Designing a minibinder for cytidine deaminase

The target is cytidine deaminase from Saccharomycetaceae.

Target sequence: MEIKSKLDGIEPTQVDRAILESQKAKSGSYSPYSKFRVGCCILTKDGTYITGSNVENATYGATICAERAAIVKAVTSSHRADWVCVAINSDMRDNYIPPCGICRQTIREFGKEDLPIIMTNCDTSVKKIMTLNELLPESFGPDHFHR

Starting binder: GEKEREERKKKAIKEYKKRIKEFLDYLEKNDAKDYEKYSPYLINFLVAYYDLMKVKGESEEEIDKFIDEALSKASNTKKLKKLLEKALKEVEKQ

A model of the two together, with the target as the first chain:
Amino acid sequence: MEIKSKLDGIEPTQVDRAILESQKAKSGSYSPYSKFRVGCCILTKDGTYITGSNVENATYGATICAERAAIVKAVTSSHRADWVCVAINSDMRDNYIPPCGICRQTIREFGKEDLPIIMTNCDTSVKKIMTLNELLPESFGPDHFHR
Amino acid sequence: GEKEREERKKKAIKEYKKRIKEFLDYLEKNDAKDYEKYSPYLINFLVAYYDLMKVKGESEEEIDKFIDEALSKASNTKKLKKLLEKALKEVEKQ
């Protein structure tokens, strides 16, 4: 699927605002251990930009990634089924960083299969767009509970 | 302290000037009809603007107003060029 078709129905300036918001969100990161910031922005159908950033913990298993921080905020703000795209920005200089497996599964709980996930490096010179289904194919989800 | 804040401001001004100049250079050297090719320059400019205005103590509301204005011009490269030229003149006075 080409980049243009993955973003069908989304205004280009809204996509760019989501990317910008993901980059701005890094300022809220708590990352004293890795010194590596990640920001995430969820764009909703009504034009709301919901952001999160990584919150590290001394016990690394308790770390909350930027994506999950944004997701929790979105879901608890009545935005659990209206996501248009997700933008992720990190401090990586030469490449984007894709979401980890836990974050992919967390997005799967609420996002549609064709949900665009936009991944950018620190200065957005490198950009990758993949759908949720491309990032997590053959995934287990809420629809598997309809037996 | 104030010394650390002034160093952050100097770095933010340098980065902002850099992003303005590289975006202007791109627009002068390229047929700027392909939004996908120039949008990274627009985003980098806006992030550098944000970083500078945060260090200068500008309100989030005023920063967002400028960002919205710039994005409203995103499809019109002539208007973007004028906005960038004005921004460069203003920051070079600093």

All structures and binding outcomes here are computed predictions, not measurements.

Step 1. Y35I and Y50E, both in binder helix 2, give a poorer predicted binder than the start. Binder Y35 lies against target P12 and D16 and hydrogen bonds to D16, while Y50 rests on target K24. Isoleucine cannot make that hydrogen bond, and glutamate trades a broad ring for a charge. The variant cannot be placed reliably on the target, and neither change can be singled out. The start remains the running best.

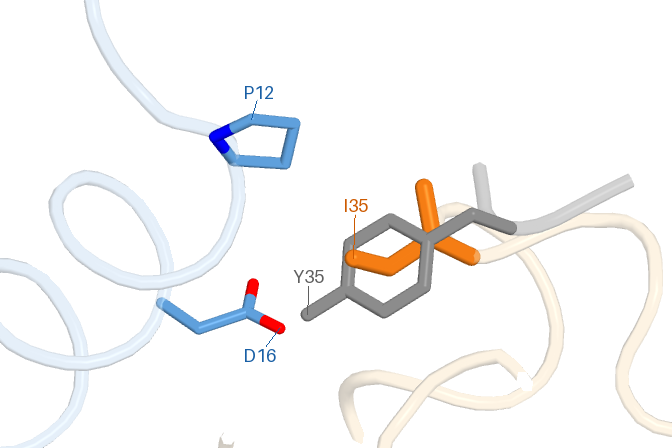
Binder change Y35I, with the old side chain in gray, the new one in orange, and target P12 and D16 in blue. Only one of the repeated predictions is pictured each time, with dashes for its possible hydrogen bonds; only those that persist from model to model count as bonds in the text.

Step 2. With E36L in binder helix 2 and A74S in helix 3, predicted binding is weaker. E36 forms a salt bridge with target K127, which leucine cannot do, whereas A74 only grazes target T13. The lost charge pair is one possible cause, but the changes come together and the new complex is too uncertain to inspect. Both are dropped.

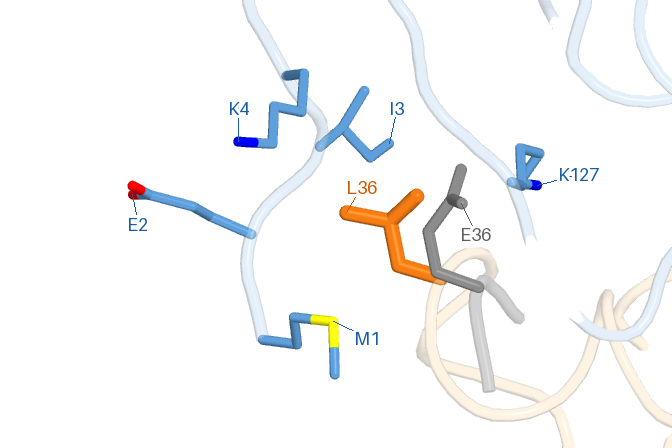
Binder change E36L, shown with target K127 and M1 through K4.

Step 3. P40T in binder helix 2 and I67Y in helix 3 have a strongly negative predicted effect. P40 has only a marginal contact with target T124, but I67 sits against target R17 and L20. A tyrosine may be too bulky for that space, although without a dependable model of the complex this is a guess, and P40T may contribute. Neither is kept.

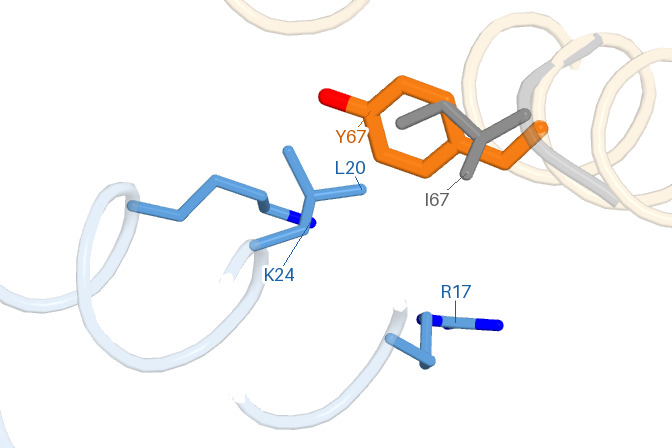
Binder change I67Y beside target R17, L20 and K24.

Step 4. Binder helix 3 takes E60Y and D68T, and predicted affinity decreases sharply. E60 merely brushes target K24, while D68 makes a salt bridge with target R17. The pair removes two negative charges facing basic target residues, and the D68 bridge seems the likelier loss to matter. No trustworthy placement emerges to check this, and the start is still the running best.

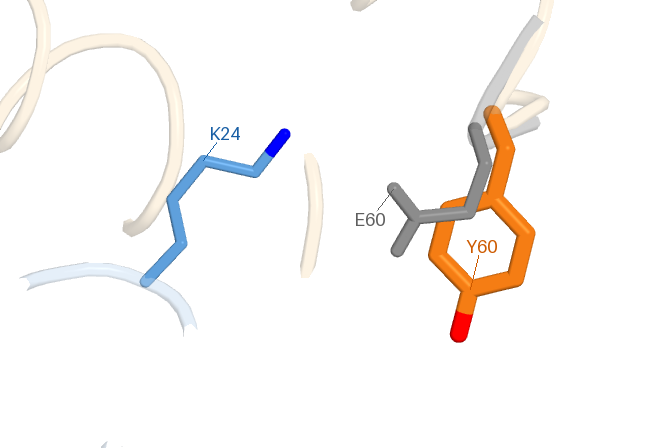
Binder change E60Y near target K24, with the variant laid onto the earlier design's pose.

Step 5. I43V in binder helix 2 and S75E in a loop yield a better predicted binder. I43 contacts target D16, I19 and T124; the smaller valine keeps D16 and T124 but lets go of I19. S75 has no consistent partner, and E75 sits near the like charge of target E11. Binder V47 also loses its contact with target L20. These contacts do not explain the gain, and neither change can take the credit alone. Both enter the running best.

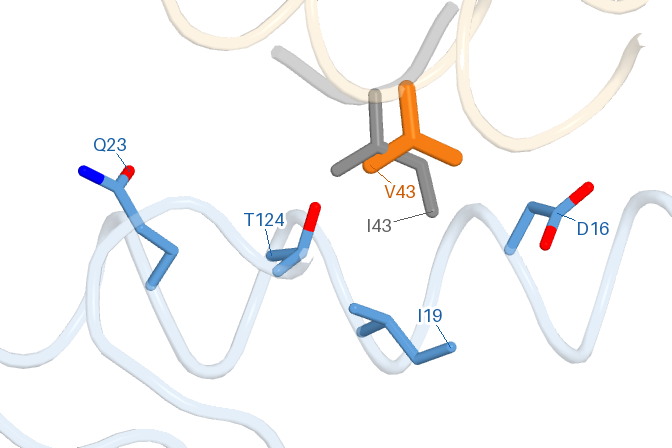
Binder change I43V among target D16, I19, Q23 and T124.

Step 6. After V47Y in binder helix 2, predicted binding is much stronger. Valine reaches only target Q23, whereas tyrosine spans L20, Q23 and K24. The large ring probably helps by covering the leucine and the nonpolar stems of the glutamine and lysine. Elsewhere, binder N44 gains a hydrogen bond to the backbone of target D123, and V43 loses contact with target T124. Y47 is carried forward.

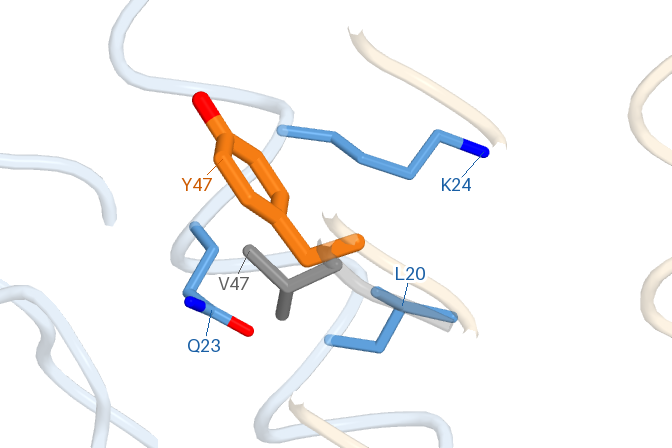
Binder change V47Y with target L20, Q23 and K24.

Step 7. Y47F, at the same binder position, is predicted to be harmless but brings no clear gain. Phenylalanine meets target L20, Q23 and K24 just as tyrosine does. Since only the hydroxyl is removed, the ring appears to do the useful work. The running best keeps Y47.

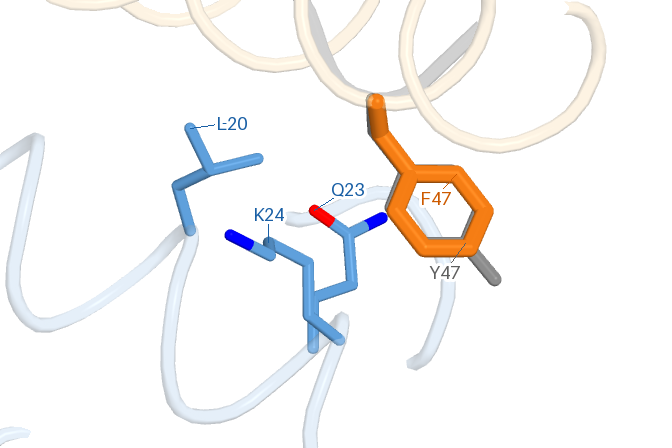
Binder change Y47F next to target L20, Q23 and K24.

Step 8. Y50W, a turn further along binder helix 2, increases predicted affinity. Both the old ring and the new one lie against target K24, so the partner is unchanged. The larger indole may cover more of the lysine's hydrocarbon chain or interact more favorably with its positive charge. W50 joins the running best.

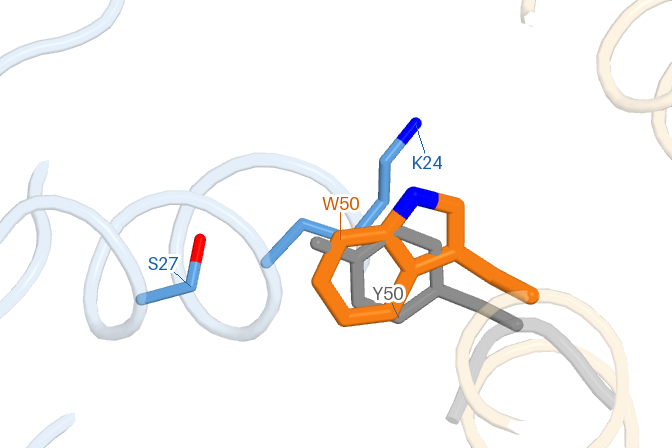
Binder change Y50W, shown with target K24 and S27.

Step 9. Y47N in binder helix 2 is predicted to be harmful. Asparagine still touches target L20 and Q23 but no longer reaches K24. Binder N44 picks up a hydrogen bond to target Q23, which evidently does not compensate. Taken with the valine and phenylalanine results, this suggests that position 47 benefits from a broad aromatic surface. Tyrosine stays.

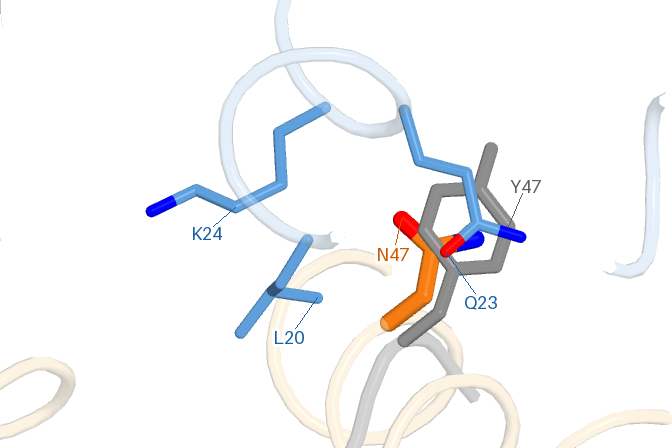
Binder change Y47N alongside target L20, Q23 and K24.

Step 10. E36Q in binder helix 2 leaves predicted binding about the same. The salt bridge to target K127 disappears, and the neutral glutamine only skims target I3 and K127. The bridge therefore seems dispensable in this design, which makes lost charge alone a doubtful explanation for step 2; the leucine itself or A74S may be responsible there. E36 is retained.

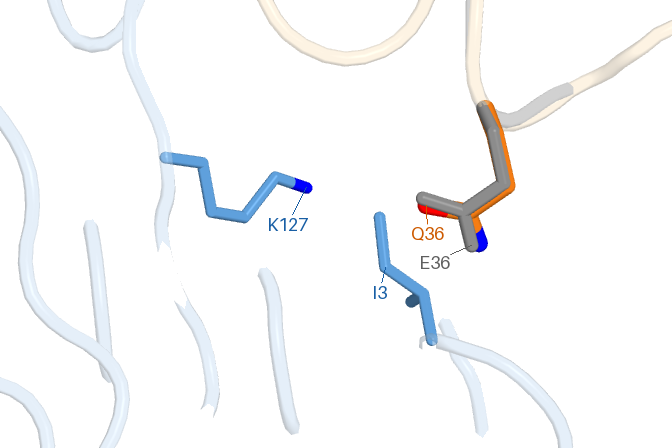
Binder change E36Q near target I3 and K127.

Step 11. For I67L in binder helix 3, the predicted effect is neutral. Leucine rests against target R17 and L20, as isoleucine does. The two are equally large and both nonpolar, so the site appears indifferent to where the side chain branches. The running best is unchanged.

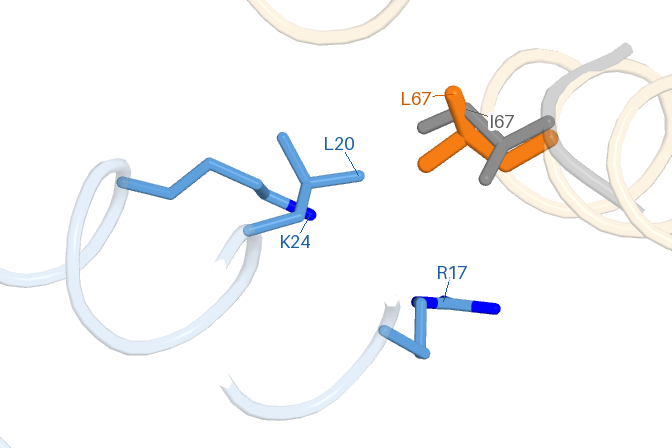
Binder change I67L with target R17, L20 and K24.

Step 12. E60D and I67V, both in binder helix 3, make little difference to predicted affinity. Neither acid at position 60 holds a lasting contact with the target, and valine preserves the contacts of I67 with target R17 and L20. Position 67 thus seems to accept a somewhat smaller aliphatic side chain as well. Neither change is adopted.

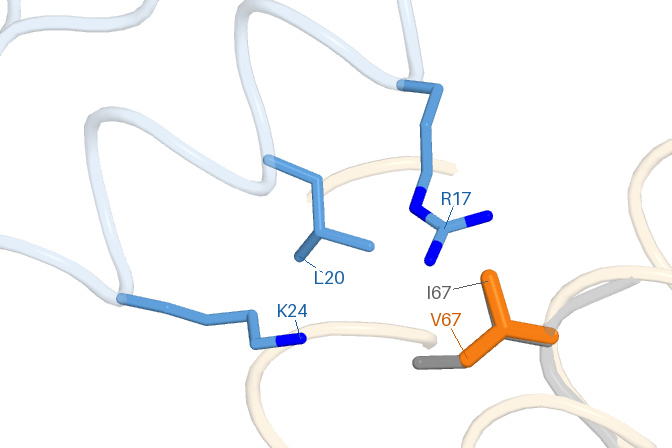
Binder change I67V beside target R17, L20 and K24.

Step 13. Combining D64E and L71H in binder helix 3 produces a far poorer predicted binder. D64 forms a salt bridge with target R17 while lying near the like charge of target E21; E64 does the same and adds a bridge to target K24. L71 leans on target R17, and H71 touches both T13 and R17. The added contacts do not account for the loss. A polar histidine may suit the site less than leucine, or the longer acid may fit awkwardly, but the two effects are not separated. Both changes are discarded.

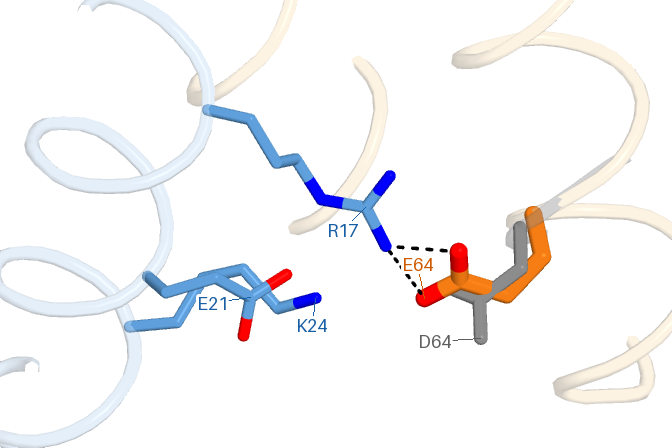
Binder change D64E among target R17, E21 and K24.

Step 14. With Y35I in binder helix 2 and L71R in helix 3, predicted binding is much weaker. Y35I removes the ring that meets target P12 and D16, along with its hydrogen bond. L71R puts a positive charge where leucine lies against target R17, so repulsion is plausible, though the variant's position on the target is unresolved. Each position now features in two unfavorable pairs without being tested alone. The running best stands.

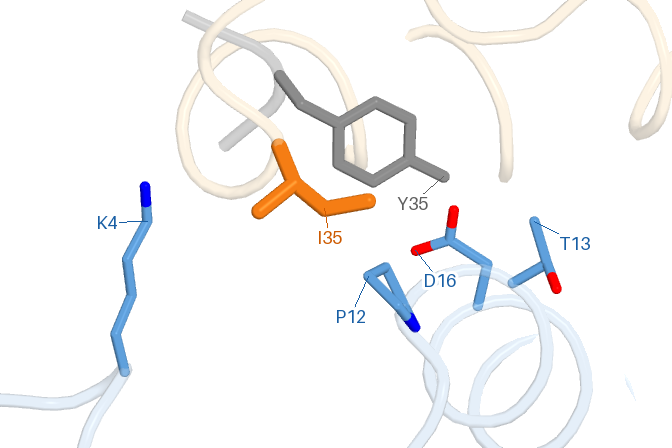
Binder change Y35I, shown with target K4, P12, T13 and D16.

Step 15. Y35S and N44G in binder helix 2 leave predicted affinity essentially level. Serine gives up the tyrosine's contact and hydrogen bond with target D16 and scarcely reaches P12. Glycine loses the contact and backbone hydrogen bond that N44 makes with target D123. However, binder S39 gains a hydrogen bond to target D16, and binder P40 settles against target S125, which may offset the losses. Y35 is therefore not indispensable, and its removal alone may not explain steps 1 and 14. The pair is not carried forward.

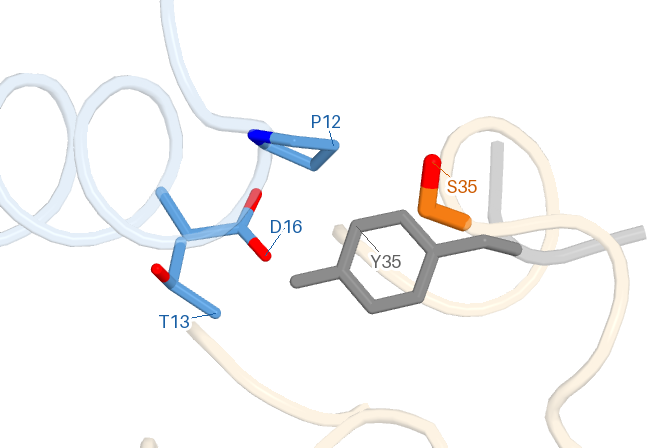
Binder change Y35S near target P12, T13 and D16.

The overall best is the design from step 8, carrying I43V, V47Y, Y50W and S75E. It is a far better predicted binder than the start, and its interface is modelled with confidence.

Final binder: GEKEREERKKKAIKEYKKRIKEFLDYLEKNDAKDYEKYSPYLVNFLYAYWDLMKVKGESEEEIDKFIDEALSKAENTKKLKKLLEKALKEVEKQ

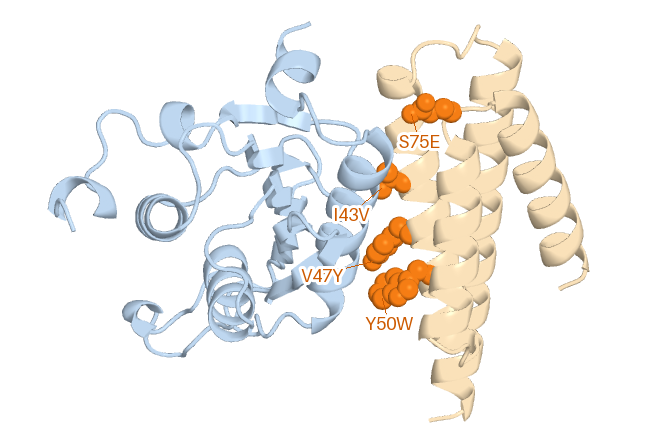
The whole final complex, with the target in pale blue, the binder in pale orange, and the side chains that differ from the start as orange spheres.

The predictions favor, above all, large aromatic side chains on binder helix 2 facing target L20, Q23 and K24. Tyrosine and phenylalanine serve about equally at position 47, where valine and asparagine fare worse, and tryptophan outperforms tyrosine at 50. These preferences rest on single changes, so they are the best supported. Binder V43 and L46 extend the nonpolar contact around target L20, although the benefit of V43 cannot be separated from that of E75.

On binder helix 3, the favored arrangement surrounds target R17, with salt bridges from D64 and D68 and aliphatic contacts from positions 67 and 71. Isoleucine, leucine and valine all suit 67. Tyrosine at 67, threonine at 68, glutamate at 64, and histidine or arginine at 71 are best avoided, with the caveat that each large predicted loss involves a second change.

The predictions are more permissive toward binder Y35, E36 and N44, which meet target D16, K127 and D123 respectively. E36Q is tolerated, as is Y35S together with N44G, but isoleucine at 35 and leucine at 36 appear only in poorer predicted binders. An extra salt bridge or hydrogen bond does not by itself signal improvement here; the clearest predicted gains come from broader aromatic contact, with the residues around target R17 left in place.